# Side-chain replacements in a minibinder against a mycobacterial cupin

The surface covered by the binder runs from the helical residues F28 and R29 of the target, through a loop bearing R32 and P33, onto strands carrying W35, H46, P48, Y50 and V79. Target R45, E84 and I141 extend this mixed aromatic, aliphatic and charged patch. The target is a cupin type-2 domain-containing protein from Mycobacteriaceae.

Target sequence: MNTEHRPSDSTDKLPPEVAEAFASVIRFRDIRPAWQQGGGGDNARHIPLYKYTDKADSDFAGGTPARLESKEIRLTTGVLAPGEGARFHSHTTEELMFVASGSWIVFFDEEEKYKVHLEPMDAILVPANLKRGWRNVGQTIGCFLNISSVHDEMAVASCAVGAEDS

Starting binder: MSVKVDGLEVEVYALRFPRGGLTHIFVYADYKGKERLFVFESEDDEITFLNVAPNVKVDDETIEKLKEYIREQYKNGKIPELEIED

A model of the two together, with the target as the first chain:
């Protein structure tokens, strides 16, 4: 009996429990890119995202289906050119950002005075409701992972309408 | 040498998946009063428009203009890429 079996593109020829396990694999190349508004109000630049997991019927990232449904974990990855990022914003739950490639900052004020640099394999667990932004500060396209609750909501920092007071 | 949609210059970059020759291509252009992210996929040298954000109906002429721009930028080696190691 052959006990070694290569993964295949189809699960219909496998024992049911192995087919279920193979269906749990998420390959980056199989994810249709989605998008997210990067913060900063109505004309903030949209950034591409890849939704690995999210809850069913999520409206996150334009409602694009994630590759695999999860009841608890939202996993996305962003791919951005040098200088691109998210403007100042917050999330209602914790967000873990893991750098897969590129060089990044995470900043904690709009002037980017208070910041940390992250390199590949570095991560930051940002507390719920802490305002931050992030930006690719390298010379190449960068990639990072964001891990959060499927119940998370993003809040965009905005300038007050009465900006003349400042 | 730049392509303009609604008078704004186009910015492009891509994510390459080496197995199977798949590339995801991200194009920023001003279209119908807003800067928008256009997403294309290239497989076997065929470029397909996937979506645009913020969402709007995009005319076929604009789609073909952007595809031609992408082909020219690739021909000239001017599309920054991140290659995904499998």

All structures and changes in binding described here come from computation, and none has been measured. The 86-residue binder meets the target mainly through its β-strands. Each trial makes replacements in the best binder so far, called the parent.

## The helix and the surrounding loops

Trial 1 combines F17W, L82I and I84M. In the parent, F17 rests on target F28 and R29, L82 on target I141, and I84 on target F28. If the binder takes on these replacements, its engagement will likely be greatly impaired. W17 loses target R29 and M84 has no stable partner, although I82 adds target G142. Poorer packing against the helix may be responsible.

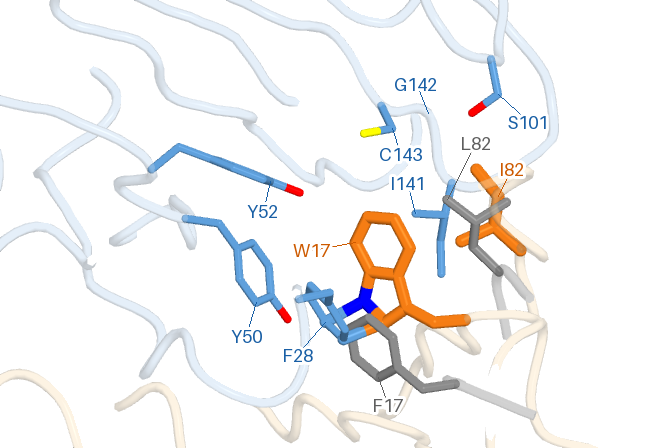
L82I and F17W near target F28, I141 and G142, with old side chains gray, new ones orange and target residues blue. These views use one predicted model apiece and draw its polar contacts as dashes; the text counts only contacts that most of the models share.

Trial 2 makes P54L at a loop proline that touches target H46. The replacement leaves the predicted hold on the target about as it was. Leucine meets the same histidine and finds no further partner, and the parent is retained.

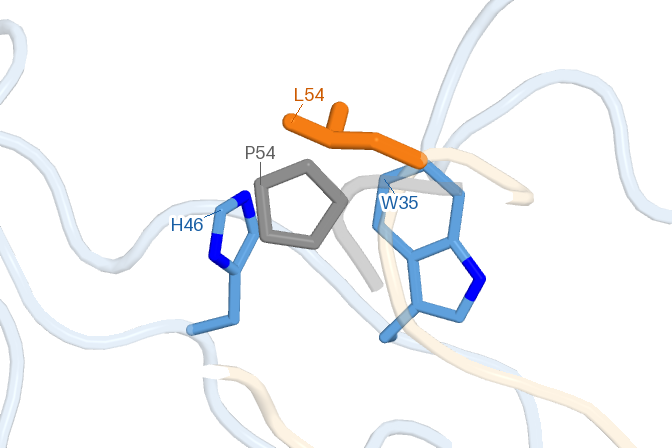
P54L beside target W35 and H46.

Trial 3 pairs F17R, at the contact with target F28 and R29, with P80I, where proline grazes target I141. The variant is predicted to be much the weaker binder. It cannot be placed reliably on the target, possibly because a flexible cation replaces a ring beside target R29.

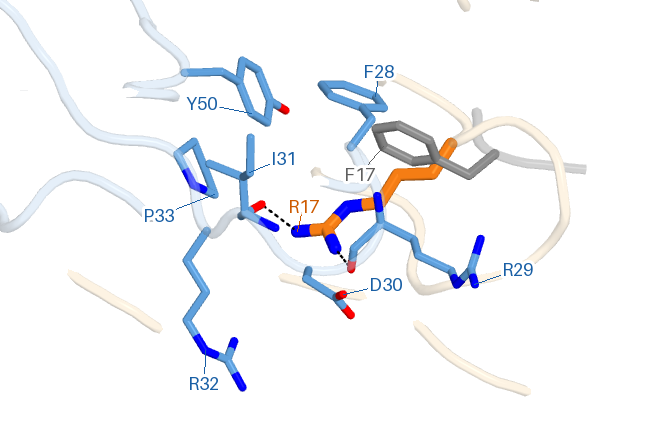
F17R among target F28, R29 and R32.

Trial 4 introduces P18K, F49Y and P80E. Of the old residues, only P80 reaches the target, lightly, at I141. With these replacements, engagement will likely be enhanced, and the variant becomes the parent. E80 lies against target I141 and hydrogen-bonds to its backbone, while K18 and Y49 make no lasting contact. The new bond is a plausible cause, though it is not tested separately.

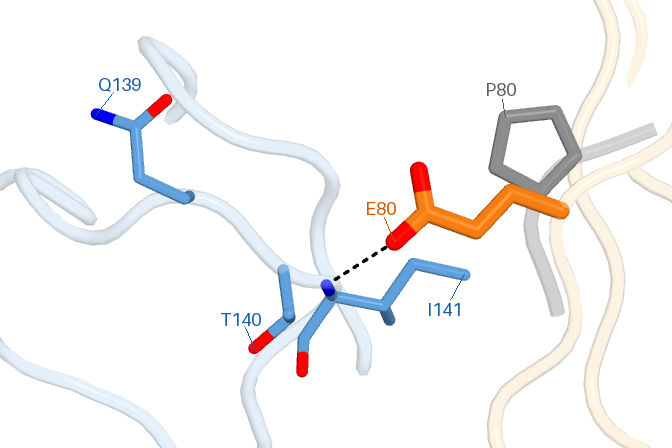
P80E beside target Q139, T140 and I141.

## The sheet face and its margins

Trial 5 makes L22I, V39I and L82I, at residues touching target R29, P33 and I141, respectively. The set leaves the modelled hold much looser. I22 loses target R29, the other isoleucines keep their partners, and binder Y28 gains a hydrogen bond to target E84. β-Branched side chains may fit poorly at 22 or 82, but the contacts do not single out a cause.

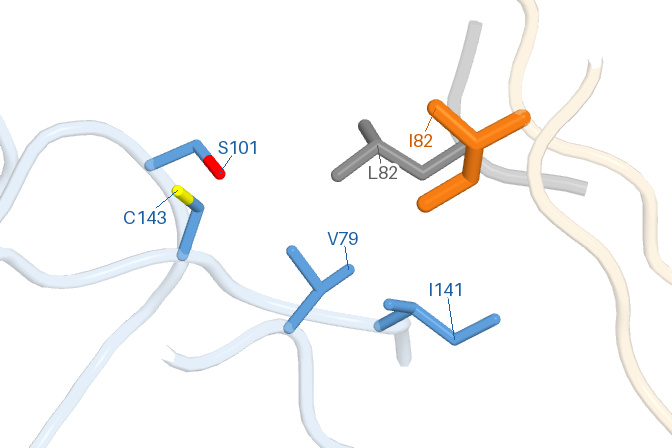
L82I near target V79, I141 and C143.

Trial 6 combines L15I and A53S. L15 contacts target F28, Y50 and V79, and A53 sits against target W35 and H46. The variant is computed to be the weaker binder. S53 hydrogen-bonds to both partners, but I15 keeps only target V79, against which binder Y13 no longer packs. The polar gains apparently fail to offset the lost nonpolar contact.

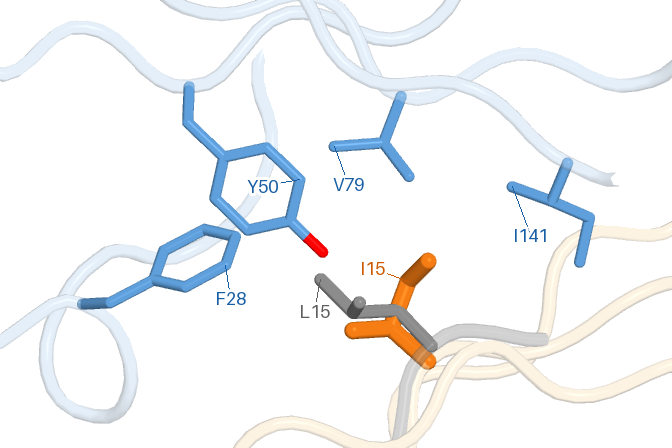
L15I facing target F28, Y50 and V79.

Trial 7 introduces E41L, A53Y and D86N. E41 has no stable partner, A53 touches target W35 and H46, and D86 forms a salt bridge with target R29. If the binder adopts all three, engagement will likely be severely impaired. No dependable binding mode emerges. Crowding by the tyrosine and loss of acidic groups could both contribute.

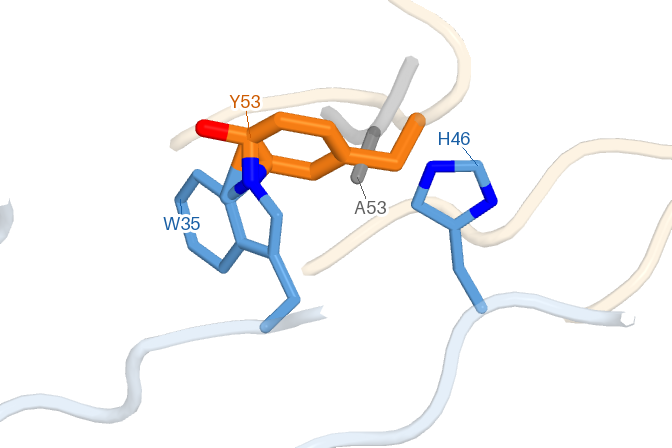
A53Y beside target W35 and H46.

Trial 8 pairs E9T, at a residue without steady contact, with V39Y, where valine touches target P33. The pair leaves the predicted hold tighter and is carried forward. Y39 spans target P33 and W35, and binder F26 also reaches that tryptophan, while T9 remains unengaged. Added aromatic packing probably outweighs the packing that binder Y13, L15 and L22 lose.

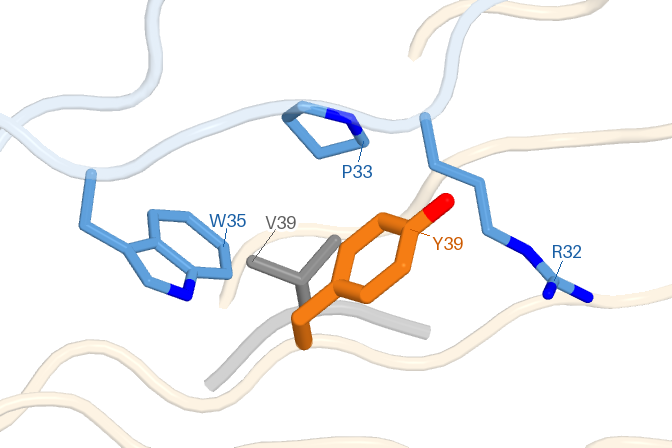
V39Y with target R32, P33 and W35.

Trial 9 makes L82Y, where leucine rests on target I141. The variant is predicted to be neither stronger nor weaker, and is not kept. Y82 adds target V79 and C143 and hydrogen-bonds to target S101, but binder Y13 loses target L80 and E84. The gains and losses may cancel.

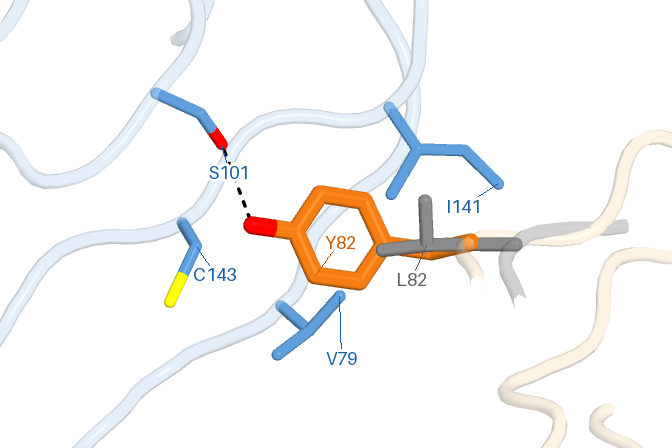
L82Y among target V79, S101, I141 and C143.

## The target strands around H46 and Y50

Trial 10 combines L37F, E41D and A53G. L37 lies across target W35, H46, I47 and P48, E41 now pairs with target R32, and A53 touches target W35 and H46. With these replacements, engagement will likely be greatly impaired. D41 keeps the salt bridge, but F37 loses target I47, and G53 only brushes target W35. Binder F26, Y39 and N51 also lose that tryptophan, suggesting that disrupted packing around it is costly.

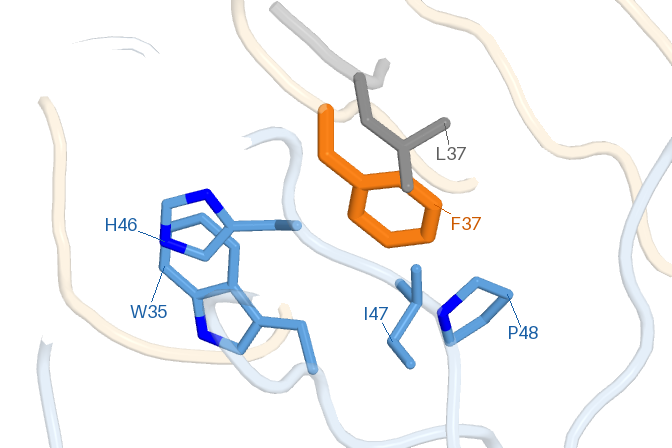
L37F over target W35, H46, I47 and P48.

Trial 11 introduces H24N and E35M. H24 hydrogen-bonds to target Y50 and lies against it, while E35 forms a salt bridge with target R45. The replacements leave the computed hold far looser. The variant has no reliable placement. Methionine cannot form the salt bridge and asparagine offers less packing surface, so either loss may matter.

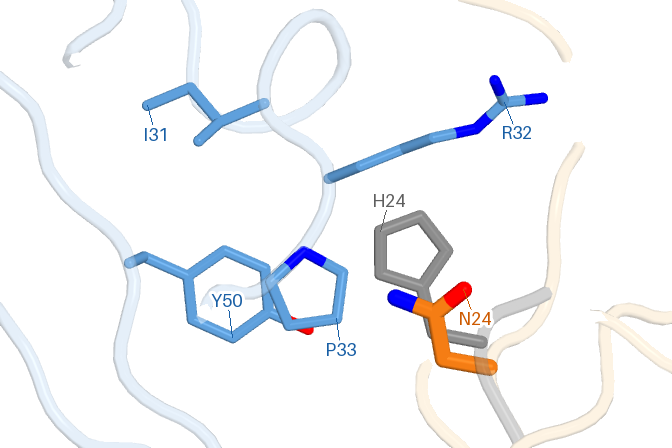
H24N near target P33 and Y50, with the variant superimposed on the parent's pose.

Trial 12 pairs L15F with A53S. In this parent, L15 touches target Y50 and V79, and A53 target W35 and H46. The variant is expected to be much the weaker binder. F15 adds target I141 and S53 hydrogen-bonds to target H46, but binder Y13 loses its bond to the backbone of target V79, along with nearby packing. The larger ring may displace Y13, although the serine, shared with trial 6, could also be at fault.

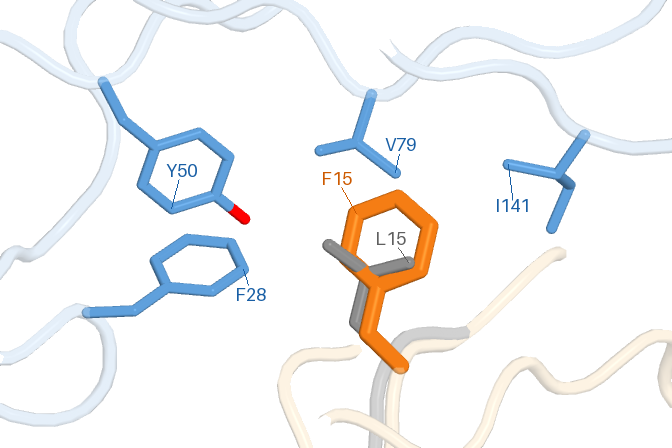
L15F facing target Y50, V79 and I141.

Trial 13 makes Y28W alone. The tyrosine lies against target R45 and E84 and hydrogen-bonds to target E84 and the H46 backbone. If the binder takes on tryptophan, engagement will likely be impaired. W28 keeps the packing but neither bond, and binder E11 loses its salt bridge to target R45. The tyrosine hydroxyl seems to supply something a larger ring cannot.

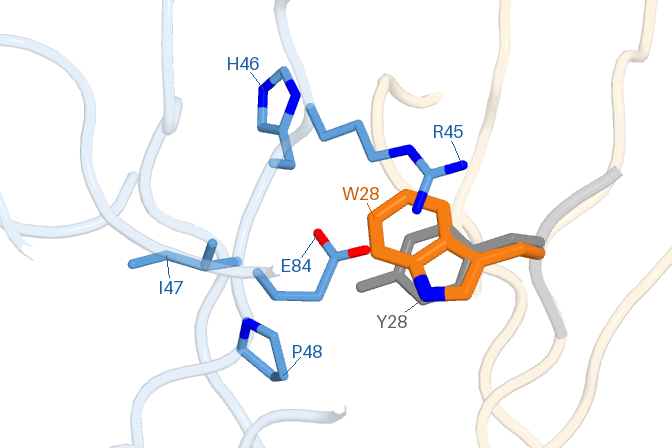
Y28W beside target R45, H46 and E84.

Trial 14 combines L15K and L37N. L15 covers target Y50 and V79, and L37 covers target W35 and H46 through P48. The pair leaves the predicted hold much looser. The binder shifts, with K15 retaining only target V79 and N37 only target W35. K15 bonds to the target V79 backbone, while binder Y13 loses its own bond there. Polar side chains appear ill suited to these largely nonpolar contacts.

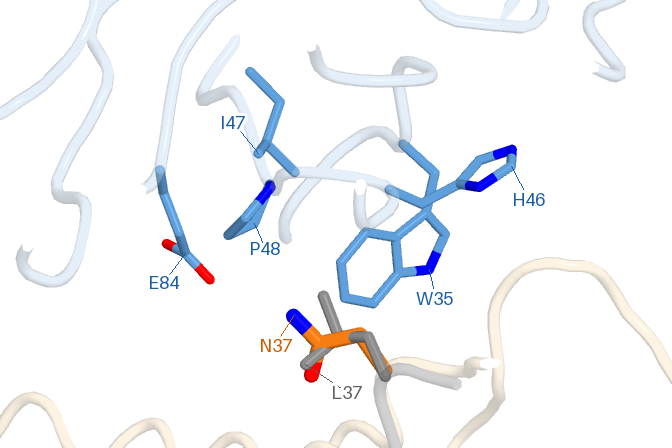
L37N near target W35, H46, I47 and P48.

## The rim at R29, R45 and H46

Trial 15 introduces E11L, F17Y and R19W. E11 forms a salt bridge with target R45, F17 rests on target F28 and R29, and R19 lies near the like charge of target R29. The variant is predicted to be far weaker than the parent. Its position on the target is uncertain. The lost ion pair and added bulk by the helix may outweigh any relief of repulsion.

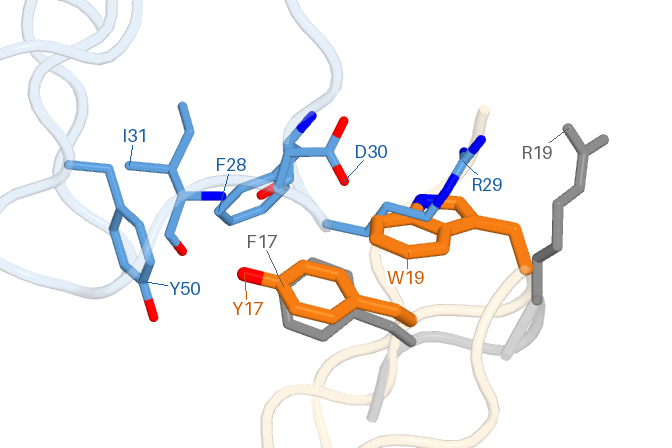
F17Y and R19W near target F28 and R29, with the variant superimposed on the parent's pose.

Trial 16 makes P54D at the proline touching target H46. With aspartate here, engagement will likely be enhanced, and the variant becomes the parent. D54 scarcely reaches the histidine. Binder L50 gains target R32, while binder Y13 and Y28 lose their hydrogen bonds to target E84. These contacts do not explain the gain, though the neutral result with leucine suggests a role for charge or polarity.

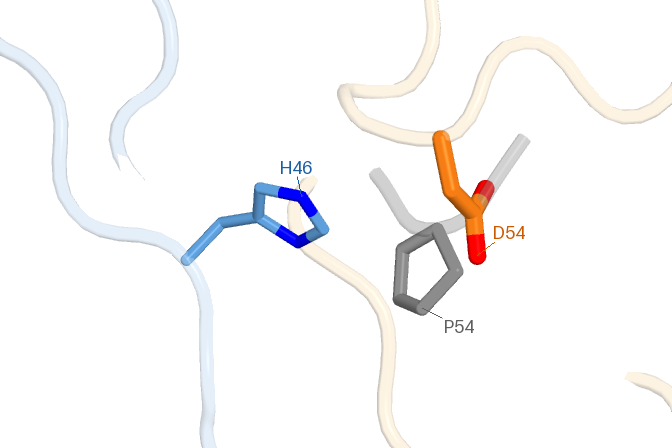
P54D beside target H46.

Trial 17 makes F17Y alone, at the ring lying on target F28 and R29. The replacement leaves the modelled hold looser. Y17 keeps both partners and hydrogen-bonds to the backbone of target F28, but binder L50 and D86 lose packing against target R32 and R29, respectively. The new bond may not repay the cost of desolvating and accommodating the hydroxyl.

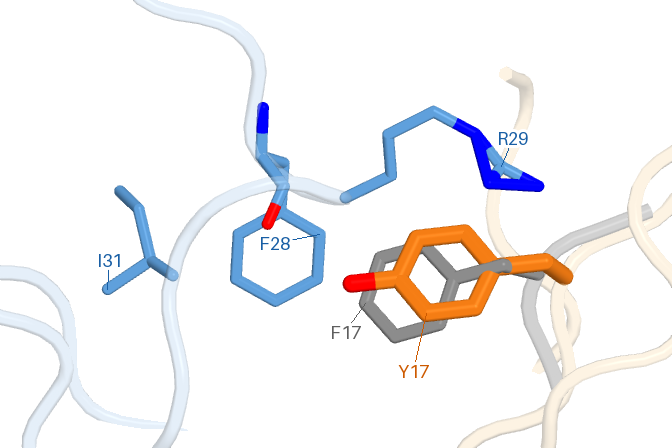
F17Y with target F28, R29 and I31.

## The interface as a whole

The best design is that of trial 16, which carries E9T, P18K, V39Y, F49Y, P54D and P80E. It is predicted to bind far better than the starting binder, with a confidently modelled interface.

Final binder: MSVKVDGLTVEVYALRFKRGGLTHIFVYADYKGKERLFYFESEDDEITYLNVADNVKVDDETIEKLKEYIREQYKNGKIEELEIED

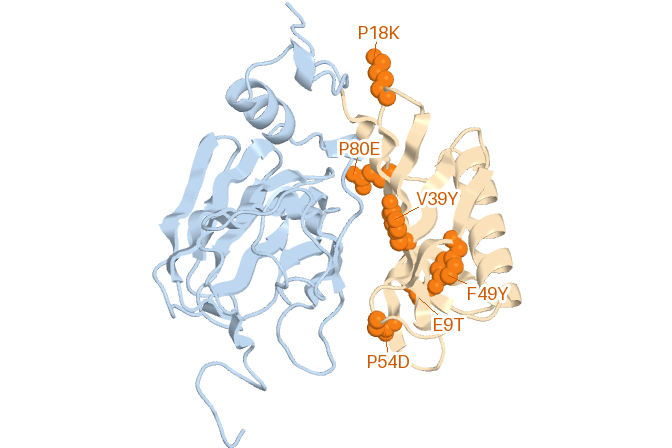
The final complex, with the target pale blue, the binder pale orange and side chains that differ from the start as orange spheres.

The predictions favor a closely fitted nonpolar face on the binder: phenylalanine at 17 against target F28 and R29, leucine at 15 on target Y50 and V79, and F26, L37, Y39 and a small A53 around target W35. They also favor hydrogen bonds from binder Y13, Y28 and E80 to the backbones of target V79, H46 and I141, and from binder H24 to target Y50. Acidic residues at 11, 35 and 41 complement target R45 and R32. Aspartate is preferred at 54, and position 82 accepts leucine or tyrosine.

Single replacements argue against tyrosine at 17 and tryptophan at 28. Combined replacements argue, less specifically, against reshaping the leucines at 15 and 37 or making them polar, changing the size of A53, and removing the acids that face target arginines. A new hydrogen bond tends to bring no predicted benefit when established contacts are lost with it.